A protein surface that mixes tryptophans with charged side chains and exposed backbone poses a double problem: a binder must cover the flat aromatic rings while leaving the neighbouring polar groups with hydrogen-bond partners. This was the task for a 117-residue nanobody against the archaeal molybdenum cofactor biosynthesis protein MoaE. Every structure and binding outcome described here was predicted by computer, not measured.

The target sequence was: MRVSSPQTVPTGRRRGCRCDGSRRRQPAAVLEGFRRVARIEARVGEPAFVARVTVRVEEDALDPSALRELLDSSGCGSIVSFVGLTRGQEDGVAVEHLEFDAWEQQLPSVLQDIAIRAVERFDVSSVVMAHRTGVVKPAEPIVCIHVGSPHRAEGFEACSWLISELKSQAPLWKKEVLASGEVWKSGLG

The starting nanobody, and first lead, was: QLQLVESGGGLVQAGGSMRLSCAASGSIGNYPMGWHRQAPGKQRELVAAIGVGKTMYDDSVKGRFTISRDNTKNTVYLQMNSLKVEDTAVYYCARIEGGSIQNPDYWGQGTQVTVSS

Predicted starting complex, target first:
Amino acid sequence: MRVSSPQTVPTGRRRGCRCDGSRRRQPAAVLEGFRRVARIEARVGEPAFVARVTVRVEEDALDPSALRELLDSSGCGSIVSFVGLTRGQEDGVAVEHLEFDAWEQQLPSVLQDIAIRAVERFDVSSVVMAHRTGVVKPAEPIVCIHVGSPHRAEGFEACSWLISELKSQAPLWKKEVLASGEVWKSGLG
Amino acid sequence: QLQLVESGGGLVQAGGSMRLSCAASGSIGNYPMGWHRQAPGKQRELVAAIGVGKTMYDDSVKGRFTISRDNTKNTVYLQMNSLKVEDTAVYYCARIEGGSIQNPDYWGQGTQVTVSS
Repeated sequence: MRVSSPQTVPTGRRRGCRCDGSRRRQPAAVLEGFRRVARIEARVGEPAFVARVTVRVEEDALDPSALRELLDSSGCGSIVSFVGLTRGQEDGVAVEHLEFDAWEQQLPSVLQDIAIRAVERFDVSSVVMAHRTGVVKPAEPIVCIHVGSPHRAEGFEACSWLISELKSQAPLWKKEVLASGEVWKSGLG
Repeated sequence: QLQLVESGGGLVQAGGSMRLSCAASGSIGNYPMGWHRQAPGKQRELVAAIGVGKTMYDDSVKGRFTISRDNTKNTVYLQMNSLKVEDTAVYYCARIEGGSIQNPDYWGQGTQVTVSS
């Protein structure tokens, strides 16, 4: 499982899959092996608290515990987490797997924008958010969110808001693959 | 075999509006549909997509373009407002079935949109 410390916003703008010169608007999460990190840092003597945001987009299985290790919990009195799973049945019909199709160029930056807005809106300290793409088998994690905050109330509010914004804003669609065929569904259920 | 036919393209002045239509020869059902565009000398890029209950837009067109569908007419639309010269391209309608948003299974022939300054 990959783990990284927060660091400076990647340089400039790039096209393709690397964060190498592209305009700010994008730091983006990893798709097909790349990731994005956004960081706000306070210095000694400054009044600001540093908020940290880490987003991941993974084709491989998520590890919620390893993702939790990416969360900067310094100064936090609360960590609120959400792990969304695939169920093995829908209305009594067996689901062989799910497929999450993504707008690859936009997904990481959308997730990052959502996470940054949660920090600003709820005054939480740090957010880790990861989403699977591609094939997801029953009972595997689809999405994982960790929120670090000084107190629990803003942590719960932010986590709930993040889930809602993810479902409405993320450029993802879900396809359910059944023994009998394939059905496209509205996003994250 | 499904056929997609775009119409509604043409010449328009910057700041103007235009509506593209994509008529399918069969049911478009709940399949995700998309509009792509290809400017001269550039690669084809996804502009907008519509699936079950969700629409998605490229950042360059968000707030100006609206994708919609009418399943009773098997038609997908792209309303383009506040057009800019950089929107000049051939616009292609696409349907996703077993492929992906980035690599759809079916394509139309395309319709030219030219925005003059």

Numbering is sequential along each chain, without an antibody scheme. Residues belong to the binder unless assigned to the target. Each step mutated the current lead, and only improvements were carried forward.

Step 1, V52W+K54L, lowered computed binding. In CDR2, Val52 had rested against target Lys185, while Lys54 had hydrogen-bonded to the backbone of target Ala170 and Leu172. The variant could not be placed reliably. Leucine's side chain cannot make those bonds and tryptophan may have been too bulky, but the two effects were not separated.

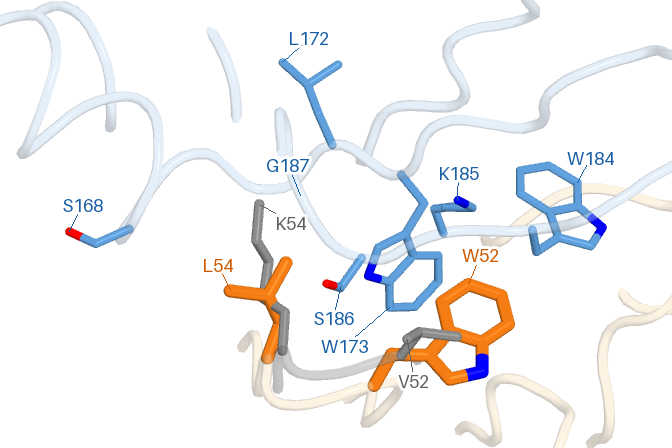
V52W+K54L near target Leu172, Trp173 and Lys185, with old side chains gray, new ones orange and target residues blue. Dashes in these pictures mark polar contacts in a single prediction; the description keeps to bonds found in a majority of the models.

Step 2, Q102Y, sent computed binding sharply down. Gln102 in CDR3 had lain against target Trp103 and hydrogen-bonded to target Gln105. Tyrosine yielded no trustworthy complex, suggesting that its ring could not replace the slimmer, flexible amide.

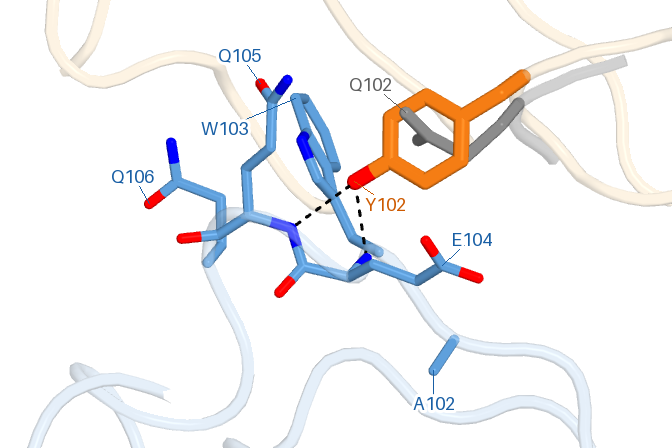
Q102Y beside target Trp103, Glu104 and Gln105.

With G98A+I101V in step 3, computed binding stayed about level. Valine preserved isoleucine's contacts with target Asp101 and Trp173, including a backbone hydrogen bond to the former, and residue 98 still only grazed target Lys175. Asp58 lost its bond to target Gln106 at no evident net cost. The current lead stood.

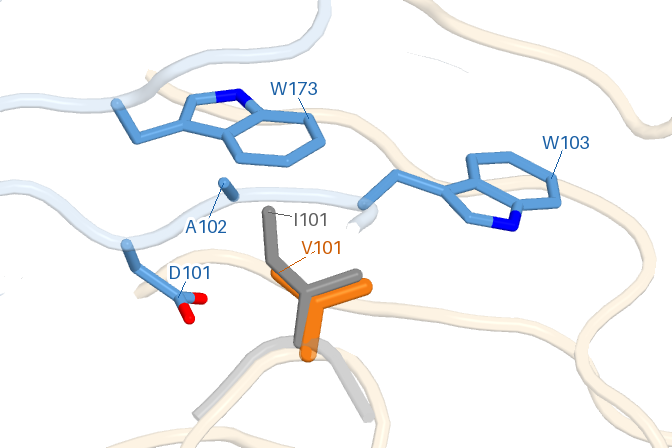
I101V among target Asp101, Trp103 and Trp173.

Step 4, A49V+I101V, raised computed binding and gave a new lead. Both positions already touched target Trp173, and both now reached target Trp103 too. Met56 exchanged target Leu172 for target Gln169 and Ala170, and the Asp58 bond again disappeared. Fuller nonpolar coverage of the two rings plausibly helped; step 3 pointed toward A49V as the cause without isolating it.

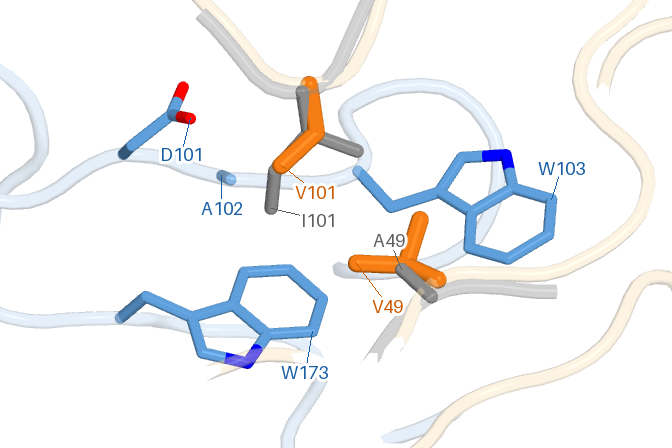
A49V+I101V with target Trp103 and Trp173.

In step 5, Q102F made computed binding fall steeply. Gln102 had contacted target Trp103 and Glu104, hydrogen-bonding to the latter's backbone. Phenylalanine offers no side-chain donor and, like tyrosine, left the binding geometry uncertain.

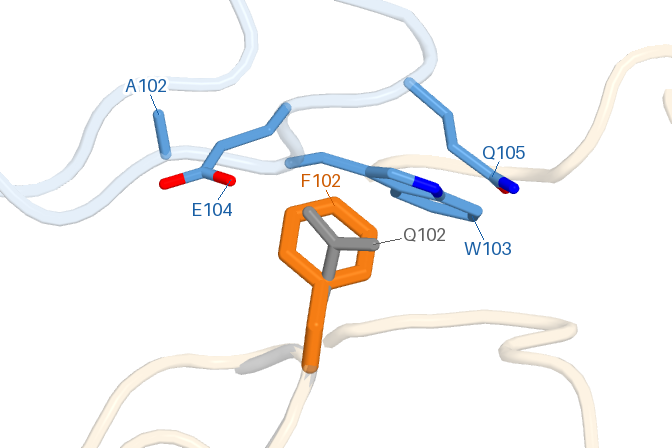
Q102F laid onto the earlier design's pose, near target Trp103 and Glu104.

Step 6 tried N30D, and computed binding went down. This CDR1 mutation added a negative charge, but either residue merely brushed target Trp184, so the contacts did not explain the loss.

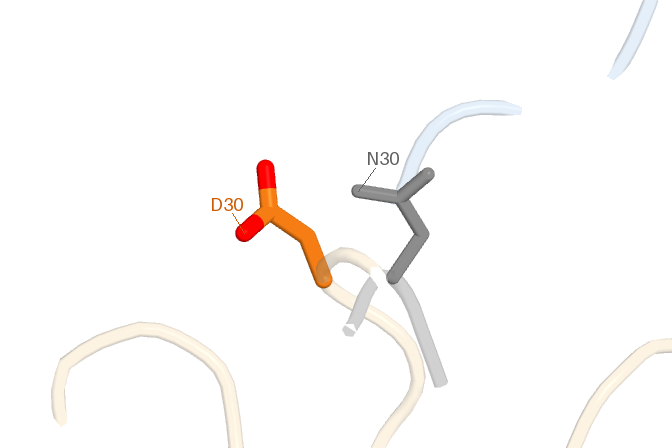
N30D, with no target residue close enough to be drawn.

E97F, in step 7, brought a large drop in computed binding. Glu97 in CDR3 had only skimmed target Lys175 and Trp184, yet the variant had no dependable placement. The position may need a flexible, water-friendly side chain, although its sparse contacts could not establish that.

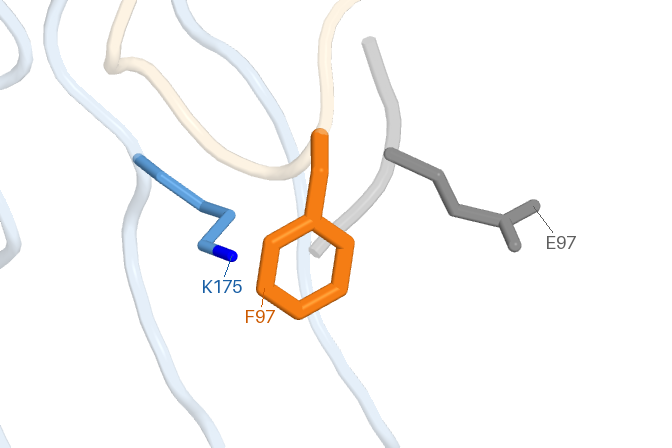
E97F laid onto the earlier design's pose, beside target Lys175.

Step 8 combined G53D+I96L, and computed binding went up, so both were kept. Residue 53 remained at the fringe of target Ser186. Leu96 gave up isoleucine's packing against target Trp184 for a glancing contact with target Asp101, and Met56 lost touch with target Ala170. Nothing in these contacts accounted for the gain.

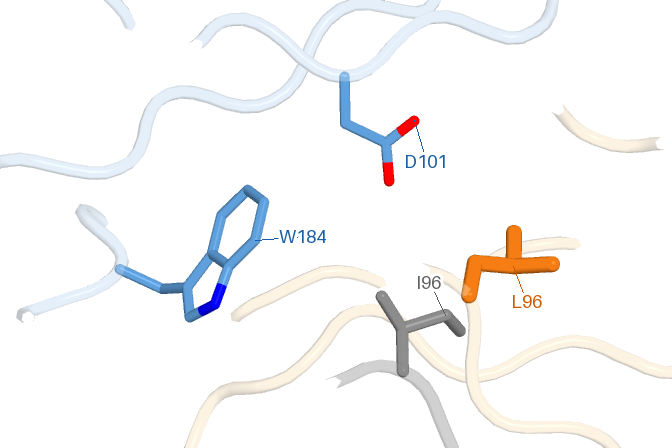
I96L with target Asp101 and Trp184.

After Y31D+Y57P in step 9, computed binding declined. Residue 31 stayed marginal to target Trp184. Tyr57 had made a backbone hydrogen bond to target Gln106, whereas Pro57 only grazed target Trp103. Proline lacks a backbone NH, which could explain the lost bond, though Y31D may have shared the blame.

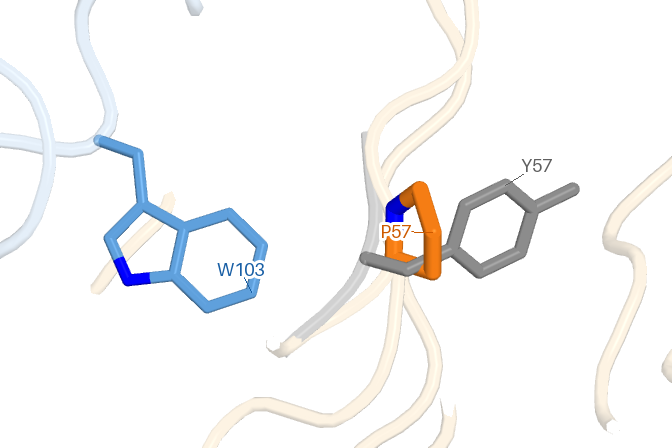
Y57P near target Trp103, with the old binder laid onto the new pose.

Step 10, M56N+V101I, left computed binding essentially unchanged, and neither mutation was kept. Asn56 retained methionine's contacts with target Trp103 and Pro171, lost target Trp173, and hydrogen-bonded to the backbone of target Gln169. Residue 101 traded packing against target Trp103 for a backbone bond to target Asp101. Pro32 gained target Trp173, while Val52 lost target Trp184 and Lys185. Gains and losses apparently cancelled.

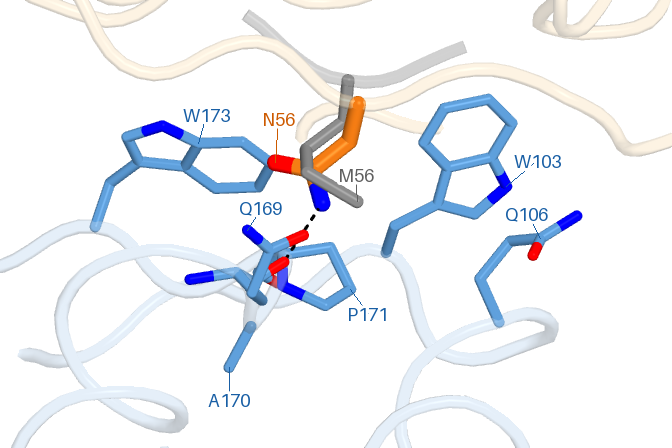
M56N among target Trp103, Gln169, Pro171 and Trp173.

Step 11 applied N30D to the current lead, and computed binding dropped again. Residue 30 still hardly reached target Trp184, and Glu97 even gained a backbone bond to that tryptophan, leaving the decline unexplained.

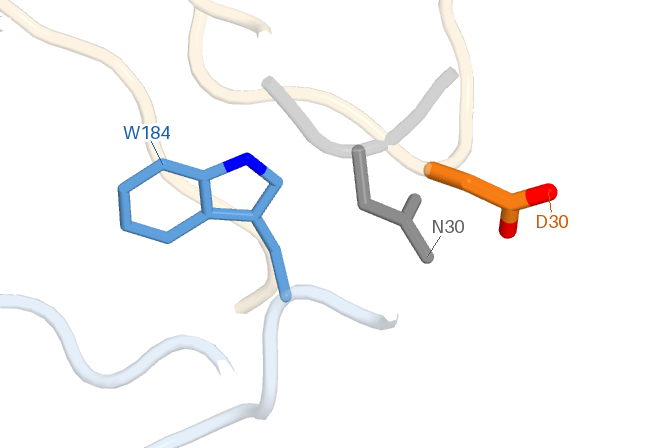
N30D beside target Trp184.

In step 12, V49A reduced computed binding. Alanine kept target Trp173 but no longer reached target Trp103, and Met56 shifted from target Gln169 back to target Leu172. This single reversion supported the idea that position 49 served best when touching both rings.

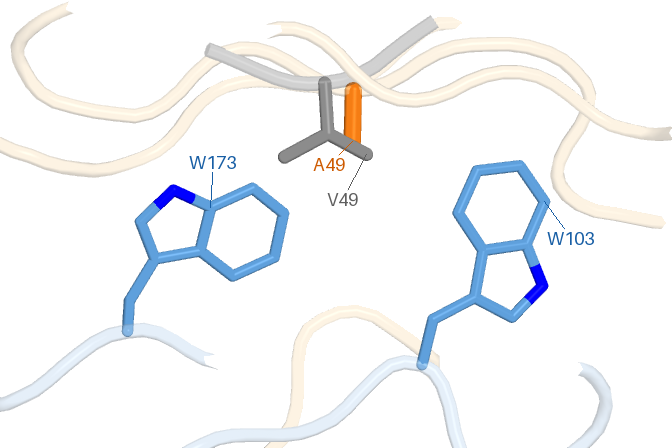
V49A with target Trp103 and Trp173.

Step 13, N30D+L96S, increased computed binding, and both mutations entered the current lead. Asp30 stayed peripheral, while residue 96 moved its faint contact from target Asp101 to target Trp184. Elsewhere, Asp53 hydrogen-bonded to the backbone of target Gly187, and the backbones of Glu97 and Gly98 bonded to target Trp184 and Lys175, respectively, although Val101 lost target Trp103. Since N30D alone had hurt this same lead, L96S appeared responsible, alone or in concert with it. Perhaps the small serine let CDR3 settle differently.

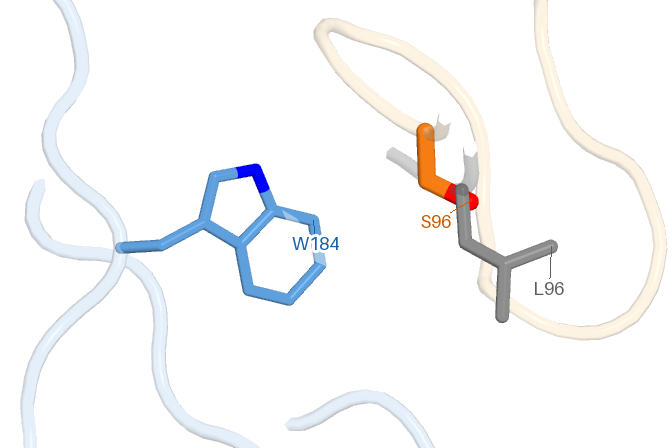
L96S near target Trp184, with the old binder laid onto the new pose.

With V49A+E97R in step 14, computed binding rose, and the pair was retained. This time Ala49 touched both target Trp103 and Trp173, suggesting that the double contact mattered more than valine itself. Arg97 lost the backbone bond to target Trp184 and only skirted target Lys175. Tyr31 now leaned on target Trp184, Pro32 met target Trp173, and Ser96 hydrogen-bonded to target Asp101, while Gly98 and Val101 lost their backbone bonds. The benefit may have come from this wider resettling.

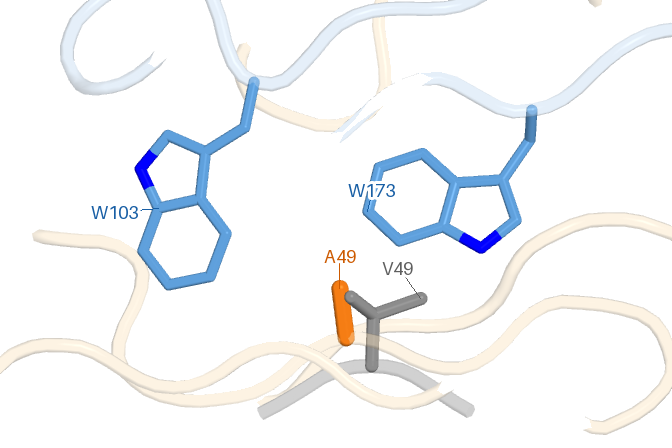
V49A alongside target Trp103 and Trp173.

Step 15, M56Y+S100N, drove computed binding far down. Tyr56 reached target Gln106 and Val110 but left target Gln169, and neighbouring Tyr57 lost its backbone bond to target Gln106. Asn100 touched target Glu104 without the hydrogen bond that serine had made. The added packing seemingly could not repay the lost bonds, though neither mutation was tested alone.

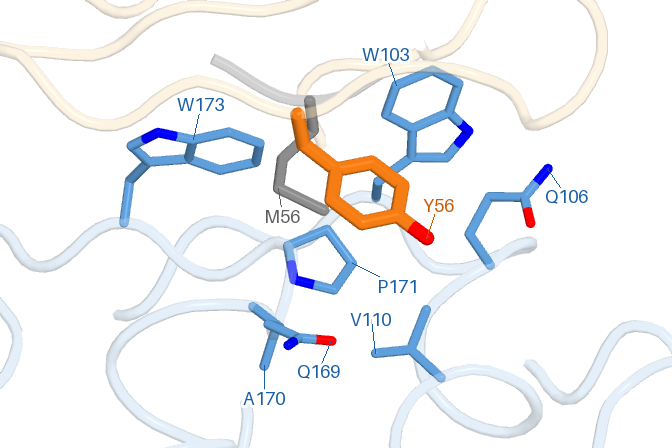
M56Y among target Trp103, Gln106, Val110, Pro171 and Trp173.

V52A+Q102F in step 16 cut computed binding severely, and no credible complex emerged. Val52 had spanned target Trp184, Lys185 and Ser186, while Gln102 had touched target Trp103 and hydrogen-bonded to target Glu104 and Gln105. Given step 5, Q102F probably sufficed for the damage, leaving the effect of V52A unknown.

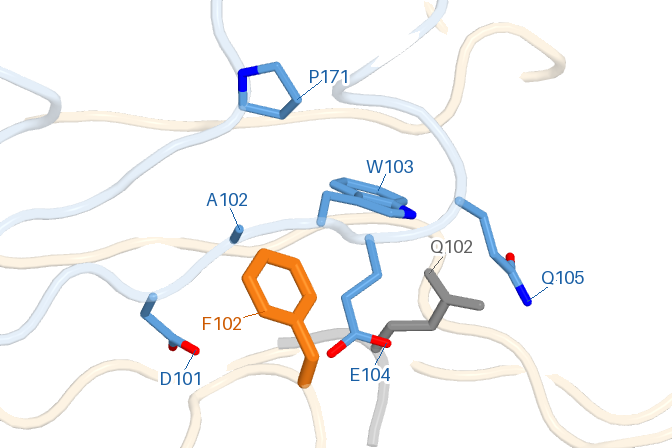
Q102F near target Trp103, Glu104 and Gln105.

Step 17, G99S, moved computed binding up and was kept. Gly99 had made a backbone hydrogen bond to target Asp101. Ser99 instead paired backbone to backbone with target Ala102, and Val101 recovered its backbone bond to target Asp101. Because the new bonds used the main chain, serine may have acted by steadying the loop along the target strand.

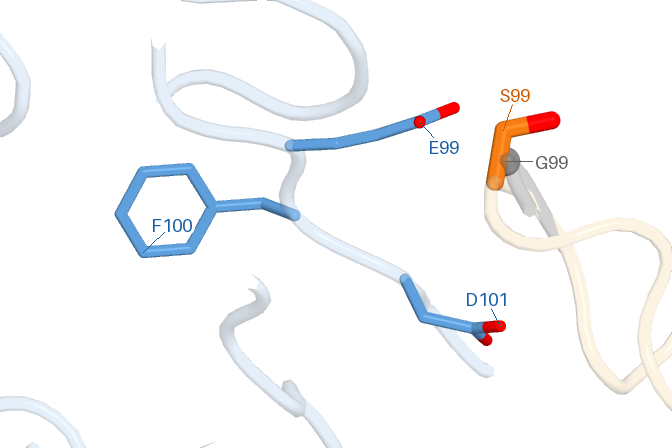
G99S beside target Glu99, Phe100 and Asp101.

That variant was the best overall, with computed binding far above the start. It carried N30D+G53D+I96S+E97R+G99S+I101V, position 49 having returned to alanine.

Its sequence was: QLQLVESGGGLVQAGGSMRLSCAASGSIGDYPMGWHRQAPGKQRELVAAIGVDKTMYDDSVKGRFTISRDNTKNTVYLQMNSLKVEDTAVYYCARSRGSSVQNPDYWGQGTQVTVSS

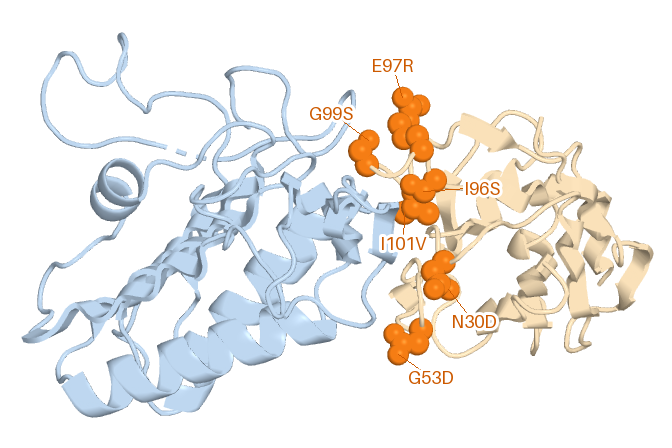
The whole final complex, with the target pale blue, the binder pale orange and side chains that differ from the start as orange spheres.

The predictions favored a binder that covered the target's tryptophans mainly with modest nonpolar side chains. Ala49, Met56 and Val101 each touched both target Trp103 and Trp173, while Pro32 and Val52, joined by Asp30 and Tyr31, covered target Trp184. Either alanine or valine suited position 49, apparently provided it reached both rings.

Around that core, the favored design made hydrogen bonds, many involving backbone: Lys54 to target Ala170 and Leu172, Tyr57 to target Gln106, and Gln102 to target Glu104 and Gln105. Small serines at 96, 99 and 100 engaged target Asp101, Ala102 and Glu104, respectively.

The predictions most clearly disfavored aromatic replacements for Gln102 and phenylalanine at 97, where either charge was tolerated. Paired mutations also cast suspicion on large rings at 52 and 56, leucine at 54, proline at 57 and asparagine at 100. On the whole, computed binding favored compact coverage of the tryptophans with the surrounding hydrogen bonds preserved.